# Mutating a nanobody against a PTS EIIA type-4 domain

The target is a PTS EIIA type-4 domain-containing protein from Sporomusaceae.

Target sequence: MIAVVIGSHGHFSQEILKSCEMVCGGRENVAAVTFDAGESADALVDKYRAVLKRLDLKDGVIFITDLFAGSPYNAACRLSLEMENAGIVAGLNMPMLLEILSSPALTLEDAKQVAQRVGKEGIRAFEPISTDDSDKEEL

Starting nanobody, numbered sequentially along the chain: QVQLQESGGGLVQPGGSLRLSCAASGSVGNIVNMGWYRQAPGKQREPVAISLNDGGTAYAEPVKGRFTISRDNAQNKVYLQMNSLKPEDTAVYYCWLIRLRSPPPSWGQGTQVTVSS

Predicted starting complex, target first:
Amino acid sequence: MIAVVIGSHGHFSQEILKSCEMVCGGRENVAAVTFDAGESADALVDKYRAVLKRLDLKDGVIFITDLFAGSPYNAACRLSLEMENAGIVAGLNMPMLLEILSSPALTLEDAKQVAQRVGKEGIRAFEPISTDDSDKEEL
Amino acid sequence: QVQLQESGGGLVQPGGSLRLSCAASGSVGNIVNMGWYRQAPGKQREPVAISLNDGGTAYAEPVKGRFTISRDNAQNKVYLQMNSLKPEDTAVYYCWLIRLRSPPPSWGQGTQVTVSS
């Protein structure tokens, strides 16, 4: 089971994890980290290190962060150079996190690919019923 | 489309120094992270150093204290100062960068570094 570390500006990481737990139940080997106003980049790296000590890293770790090239993302990049099995995905949303948390058998490499795919596919606009007569009827 | 050109590689004795340079040209808008990877013969490409858009730097354990990354954002260049070189540092060194709105990294062609007596 890969470890999952969720990093965000403010408390978004904590709250989205709680929201996902309402839908799919609790998952082991997951931690949320906040980046609070007034904290340094080095302090954020130390917060990541602290949660990593409490996680099982034998199958690797995926960092899932809110904003590409933001401080939570950059701190994960710094740590990933010290680790053999670390992946980083930015652009956290609820479809992305739900898929990762409900699929504990994913490898690190598959989790990186699935997170990007499901995160994008989970962004949909409401579309009314199609009036295109080319709709197929197959049973 | 971004083009990366590495320079400064060569043959050096153990204990010697080299300075690698990488210049980015083309569509270089909004570069966020730049860095160096290396690949020794028969091995996988591995990270060496990263320079982040917030001014942070990080280094792989085998090079900490010996290598220093720096960047010139005005000229879109990244440098790697390599001191106290060892035979195990022998590799092709690749420059890379990531732009904010074009997430796949861009890679250079590589420059050979050989550390041998």

All structures and outcomes here are computed, so a higher or lower affinity is a prediction and never a measurement.

## L100I

L100I lowers predicted affinity relative to the starting design, which remains the reference. The binder's L100, in CDR3, rests against F68 in a target loop, whereas the mutant cannot be placed reliably on the target. Isoleucine is as hydrophobic as leucine but branches closer to the backbone, so the difference may be one of shape.

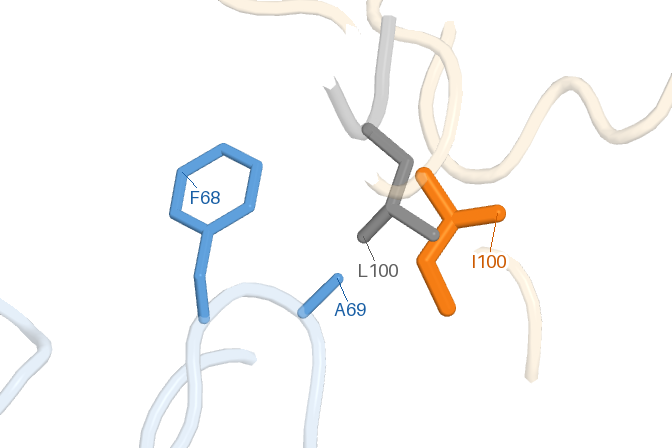
L100I beside target F68 and A69, with the old side chain in gray, the new one in orange and target residues in blue. Throughout, dashed lines are the polar contacts of just the one model drawn; the text follows the consensus of the predictions, so the two can differ.

## L52M/N53L/L100Y

Predicted affinity is lower for L52M/N53L/L100Y, and the reference stands. In CDR2, the binder's L52 lies against target N74 and R78, while N53 hydrogen-bonds to N74 and the backbone of A69. The candidate has no dependable binding mode. A leucine side chain cannot make those hydrogen bonds, which is a plausible cost, although the other two mutations may also contribute.

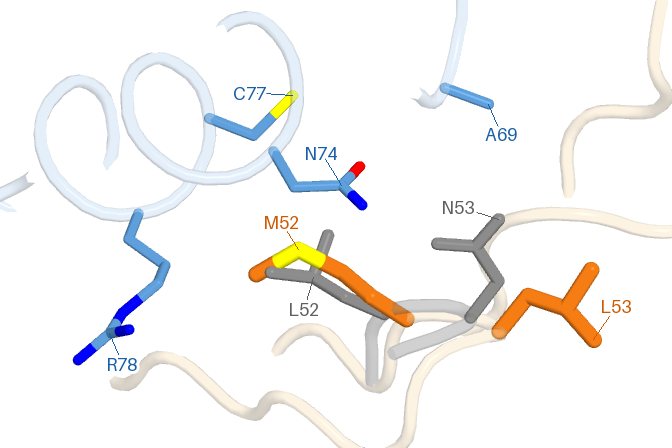
L52M and N53L with target A69, N74, C77 and R78.

## I98Q

I98Q raises predicted affinity and becomes the reference. This CDR3 position touches target F68 both before and after the mutation, so the contacts alone do not explain the gain. Glutamine is more flexible than isoleucine and unbranched near the backbone, which may let it settle more easily against the aromatic ring.

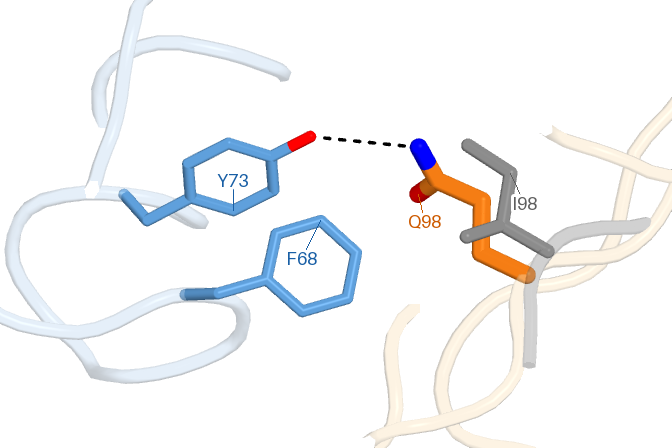
I98Q with target F68 and Y73.

## I50M/N53M/Q98I

With I50M/N53M/Q98I, predicted affinity is much lower, and the I98Q design is kept. The reference sets its I50 against L81 on a target helix, but the candidate's placement is uncertain. It both reverses the favorable mutation at position 98 and removes the hydrogen-bonding amide of the binder's N53. Either could matter, and the effect of I50M cannot be separated from them.

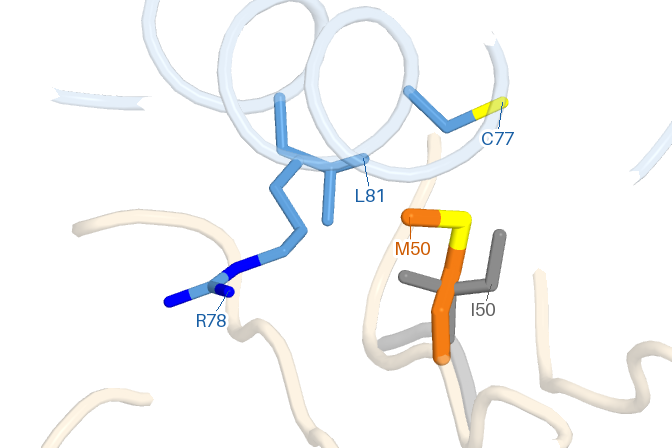
I50M with target C77, R78 and L81.

## D54S

D54S gives a much lower predicted affinity and is discarded. The binder's D54, in CDR2, only grazes target A41 and N74, yet with serine no convincing complex emerges. So light a contact does not account for the loss. Aspartate often stabilizes turns, and one possibility is that it holds the neighboring N53 in position.

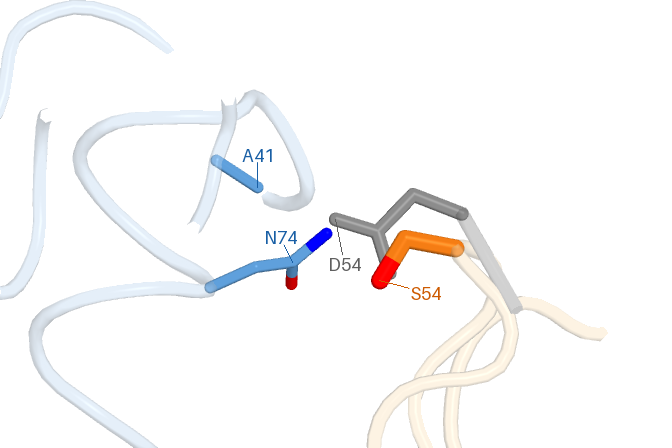
D54S with target A41 and N74.

## L52N/A58Q/L100W

Predicted affinity falls sharply for L52N/A58Q/L100W, leaving the reference unchanged. The binder's L52 and A58 both lie against target R78, while L100 now only skims F68 and A69. The candidate makes position 52 polar and enlarges the other two, and it has no reliable orientation on the target. Lost nonpolar contact and crowding are both possible causes.

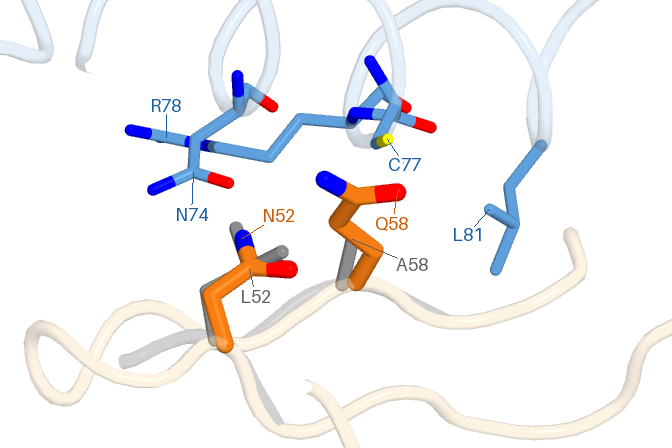
L52N and A58Q, laid onto the earlier design's pose, with target N74, C77, R78 and L81.

## A58M/Y59G/L100Y

A58M/Y59G/L100Y has a far lower predicted affinity than the reference and is set aside. The binder's A58 sits against target R78 and its Y59 brushes L81, but the candidate's contacts cannot be assigned with confidence. A long side chain at position 58 again accompanies a loss, hinting at limited room there. Removing the Y59 ring or enlarging position 100 could also be responsible.

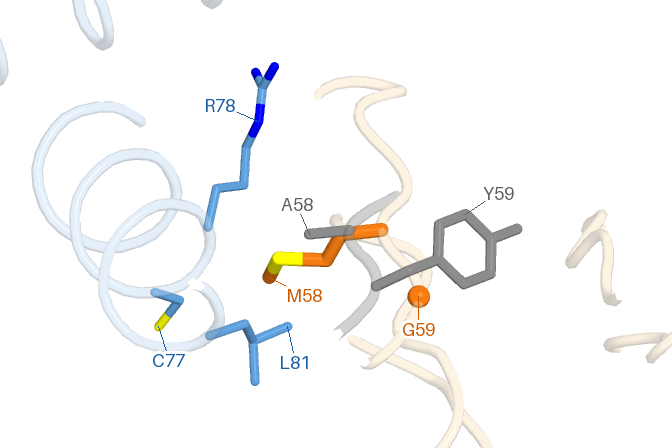
A58M and Y59G with target C77, R78 and L81.

## V32H

For V32H, predicted affinity is much lower, so the reference keeps valine. This CDR1 residue nestles against target A69, and the histidine mutant finds no well-defined position. A small nonpolar side chain suits contact with an alanine, whereas the larger, polar imidazole probably fits poorly beside this loop.

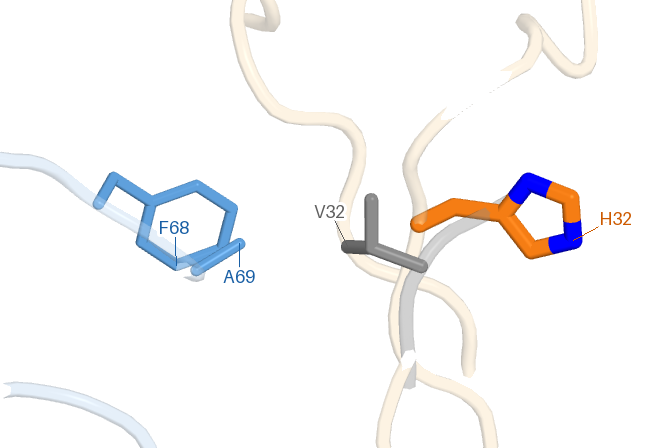
V32H with target F68 and A69.

## L52F

L52F lowers predicted affinity and is not adopted. Leucine contacts N74 and R78, a helical turn apart on the target, while the phenylalanine mutant yields no trustworthy complex. The rigid ring may be hard to accommodate with the surrounding CDR2 residues as they stand.

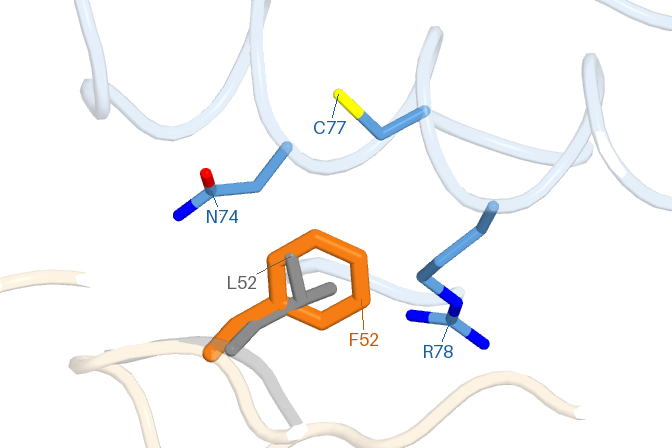
L52F with target N74, C77 and R78.

## L52F/T57L/A58G

Predicted affinity is much higher for L52F/T57L/A58G, which becomes the reference. The binder's F52 covers target C77 as well as N74 and R78. Where T57 only grazed R78, L57 forms a backbone hydrogen bond to it, and G58 makes just light contact with R78 and L81. Elsewhere, the binder's N33 gains a hydrogen bond to target N74, its D54 gains one to S71, and its K64 settles against E82.

Because L52F alone is unfavorable, the gain depends on one or both accompanying mutations. Glycine may provide the room or backbone freedom that lets the ring fit, but no candidate tests this separately.

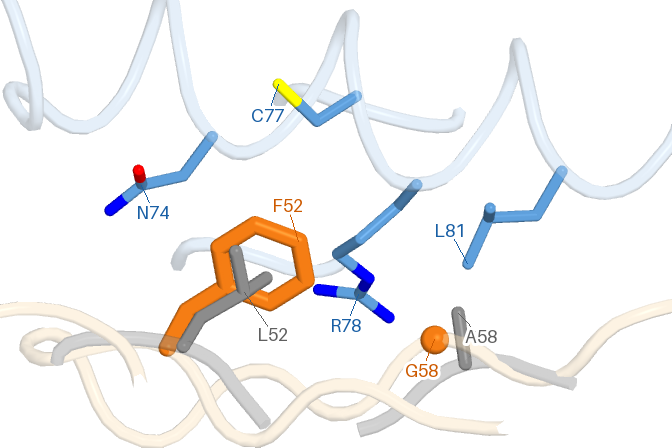
L52F and A58G with target N74, C77, R78 and L81.

## L57A

The L57A candidate has lower predicted affinity, and leucine stays. The binder's backbone hydrogen bond to target R78 survives, so the contacts do not explain the decline. The larger side chain may help support the shape of CDR2.

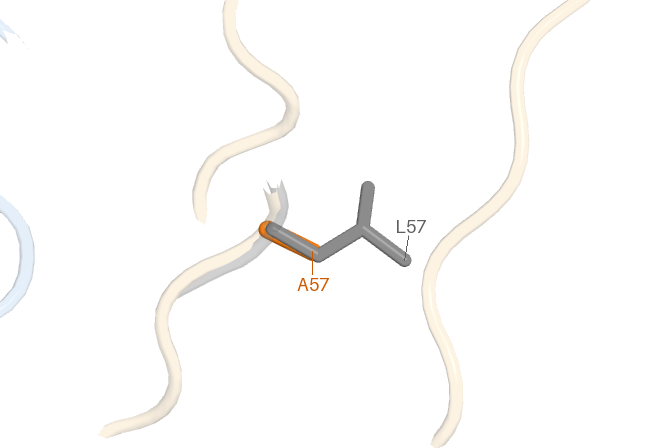
L57A, with no target residue close enough to be drawn.

## N33M

N33M gives higher predicted affinity and is carried forward as the reference. This CDR1 position gives up its hydrogen bond to target N74 and instead lies against F68 and Y73. Methionine's flexible, sulfur-containing chain suits aromatic surfaces, and this contact appears to be worth more than the lost bond. The gain comes even though the binder's E61 now approaches the similarly charged target E82.

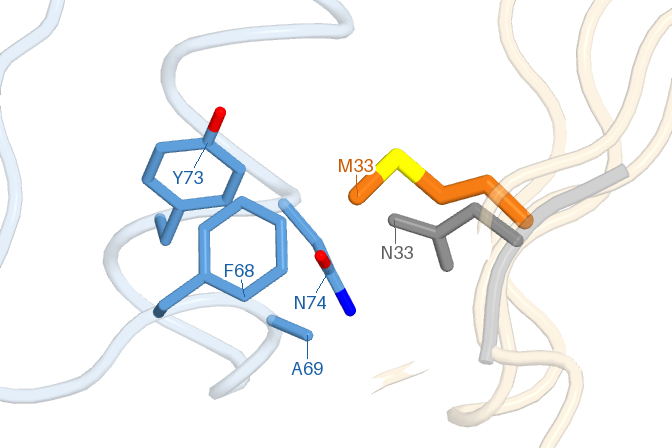
N33M with target F68, A69, Y73 and N74.

## N30R

Predicted affinity is essentially unchanged by N30R, so the reference is retained. Neither asparagine nor arginine at this CDR1 position makes lasting contact with the target, which probably leaves the added charge without a partner. A backbone hydrogen bond appears between the binder's E61 and target L81, with no evident benefit.

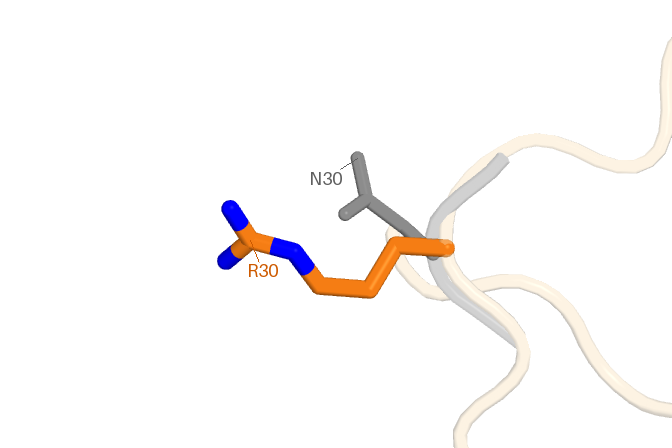
N30R, with no target residue near enough to be shown.

## F52L

F52L lowers predicted affinity, and the reference keeps phenylalanine. Leucine still touches target N74 and R78 but does not reach C77. The binder's M33 leaves F68 and Y73 for C77, and its N53 loses the hydrogen bond to the A69 backbone. New contacts from binder I50 to C77 and from L100 to F68 do not make up the difference.

The ring thus seems to organize its neighbors as well as cover the helix. The preferred residue at position 52 depends on context: leucine in the earlier reference, phenylalanine in this one.

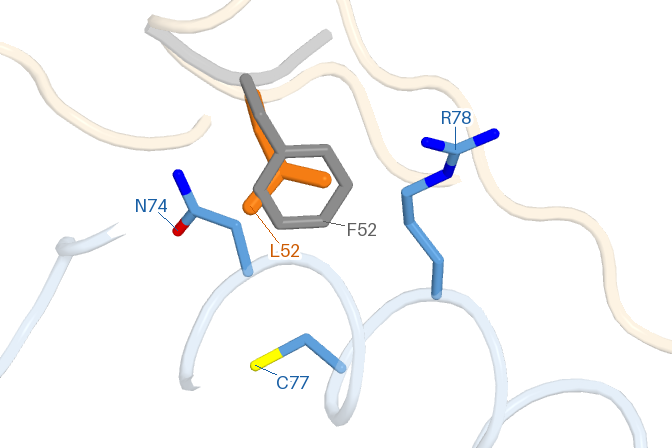
F52L with target N74, C77 and R78.

## N53E/D54S/L57K

A large drop in predicted affinity follows N53E/D54S/L57K, and the candidate is rejected. The binder's N53 hydrogen-bonds to target A69 and N74, but E53 holds no steady contact. Likewise, D54 bonds to target S71 and N74, whereas S54 only brushes N74. K57 preserves the backbone bond to target R78, although it brings a positive charge toward an arginine. The loss of the polar network is the likeliest explanation, consistent with the earlier result for D54S alone.

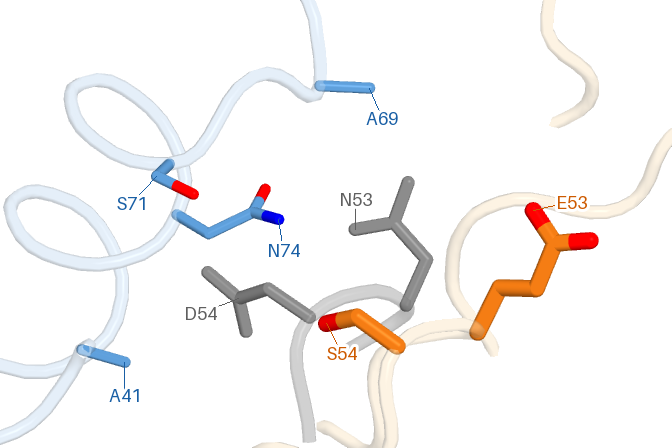
D54S and N53E with target A41, A69, S71 and N74.

## I50V/D54G/G58E

I50V/D54G/G58E leaves predicted affinity far below that of the reference, which is kept. No credible complex is modelled. Valine shortens the side chain that meets target L81, and glycine removes the carboxylate that bonds to target S71 and N74. Glutamate at position 58 could in principle pair with target R78, but may lack room. The individual effects cannot be separated.

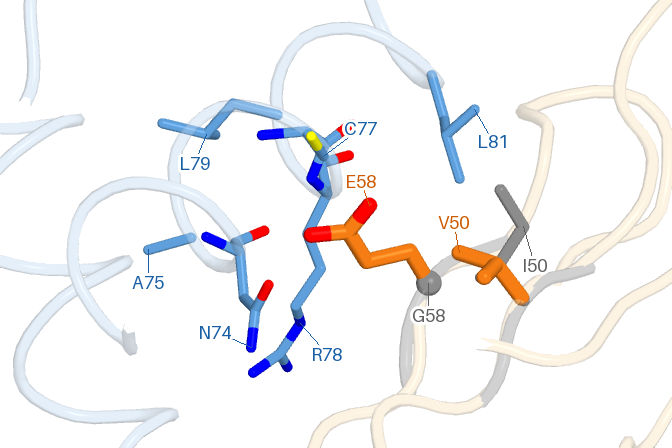
G58E and I50V, laid onto the earlier design's pose, with target N74, C77, R78 and L81 among the residues shown.

## Q98M

With Q98M, predicted affinity stays about the same, and glutamine is retained. Both side chains rest on target F68, and a backbone hydrogen bond between the binder's E61 and target L81 again appears without a clear gain. The similar results suggest that a long, flexible side chain matters more here than polarity.

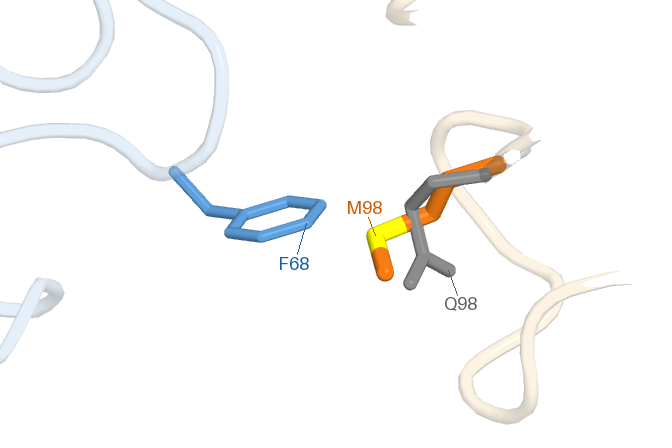
Q98M with target F68.

## What the target wants from a binder

The best design carries N33M/L52F/T57L/A58G/I98Q. Its predicted affinity is much higher than that of the starting nanobody, and its interface is modelled with confidence.

Final sequence: QVQLQESGGGLVQPGGSLRLSCAASGSVGNIVMMGWYRQAPGKQREPVAISFNDGGLGYAEPVKGRFTISRDNAQNKVYLQMNSLKPEDTAVYYCWLQRLRSPPPSWGQGTQVTVSS

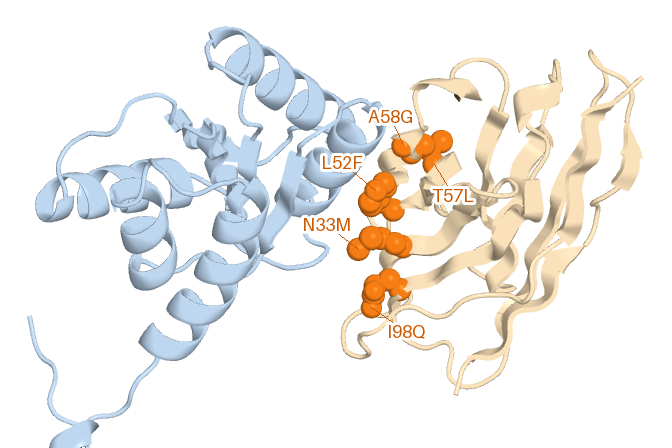
The whole final complex, with the target in pale blue, the binder in pale orange and the side chains that differ from the start as orange spheres.

Around the target's F68–A69 loop and Y73, the predictions favor side chains that adapt to a nonpolar surface: valine at binder position 32, methionine at 33, and glutamine or methionine at 98. Along the helical stretch from N74 to L81, they favor F52 together with L57 and G58. The binder's framework residues P47 and K64 and its CDR2 residue I50 complete that side of the interface, with P47 and I50 against target L81 and K64 in a salt bridge with E82.

Between these patches, the predictions favor keeping the binder's N53 and D54, short polar side chains that hydrogen-bond to target N74, S71 and the A69 backbone. Every candidate that replaces either has lower predicted affinity, although only D54 is tested alone.

The mutations to avoid, by these predictions, are histidine at binder position 32, alanine at 57, isoleucine at 98 or 100, and phenylalanine at 52 without its accompanying CDR2 changes. Long side chains at 58 and aromatic ones at 100 also look unfavorable, though they appear only in combination with other mutations.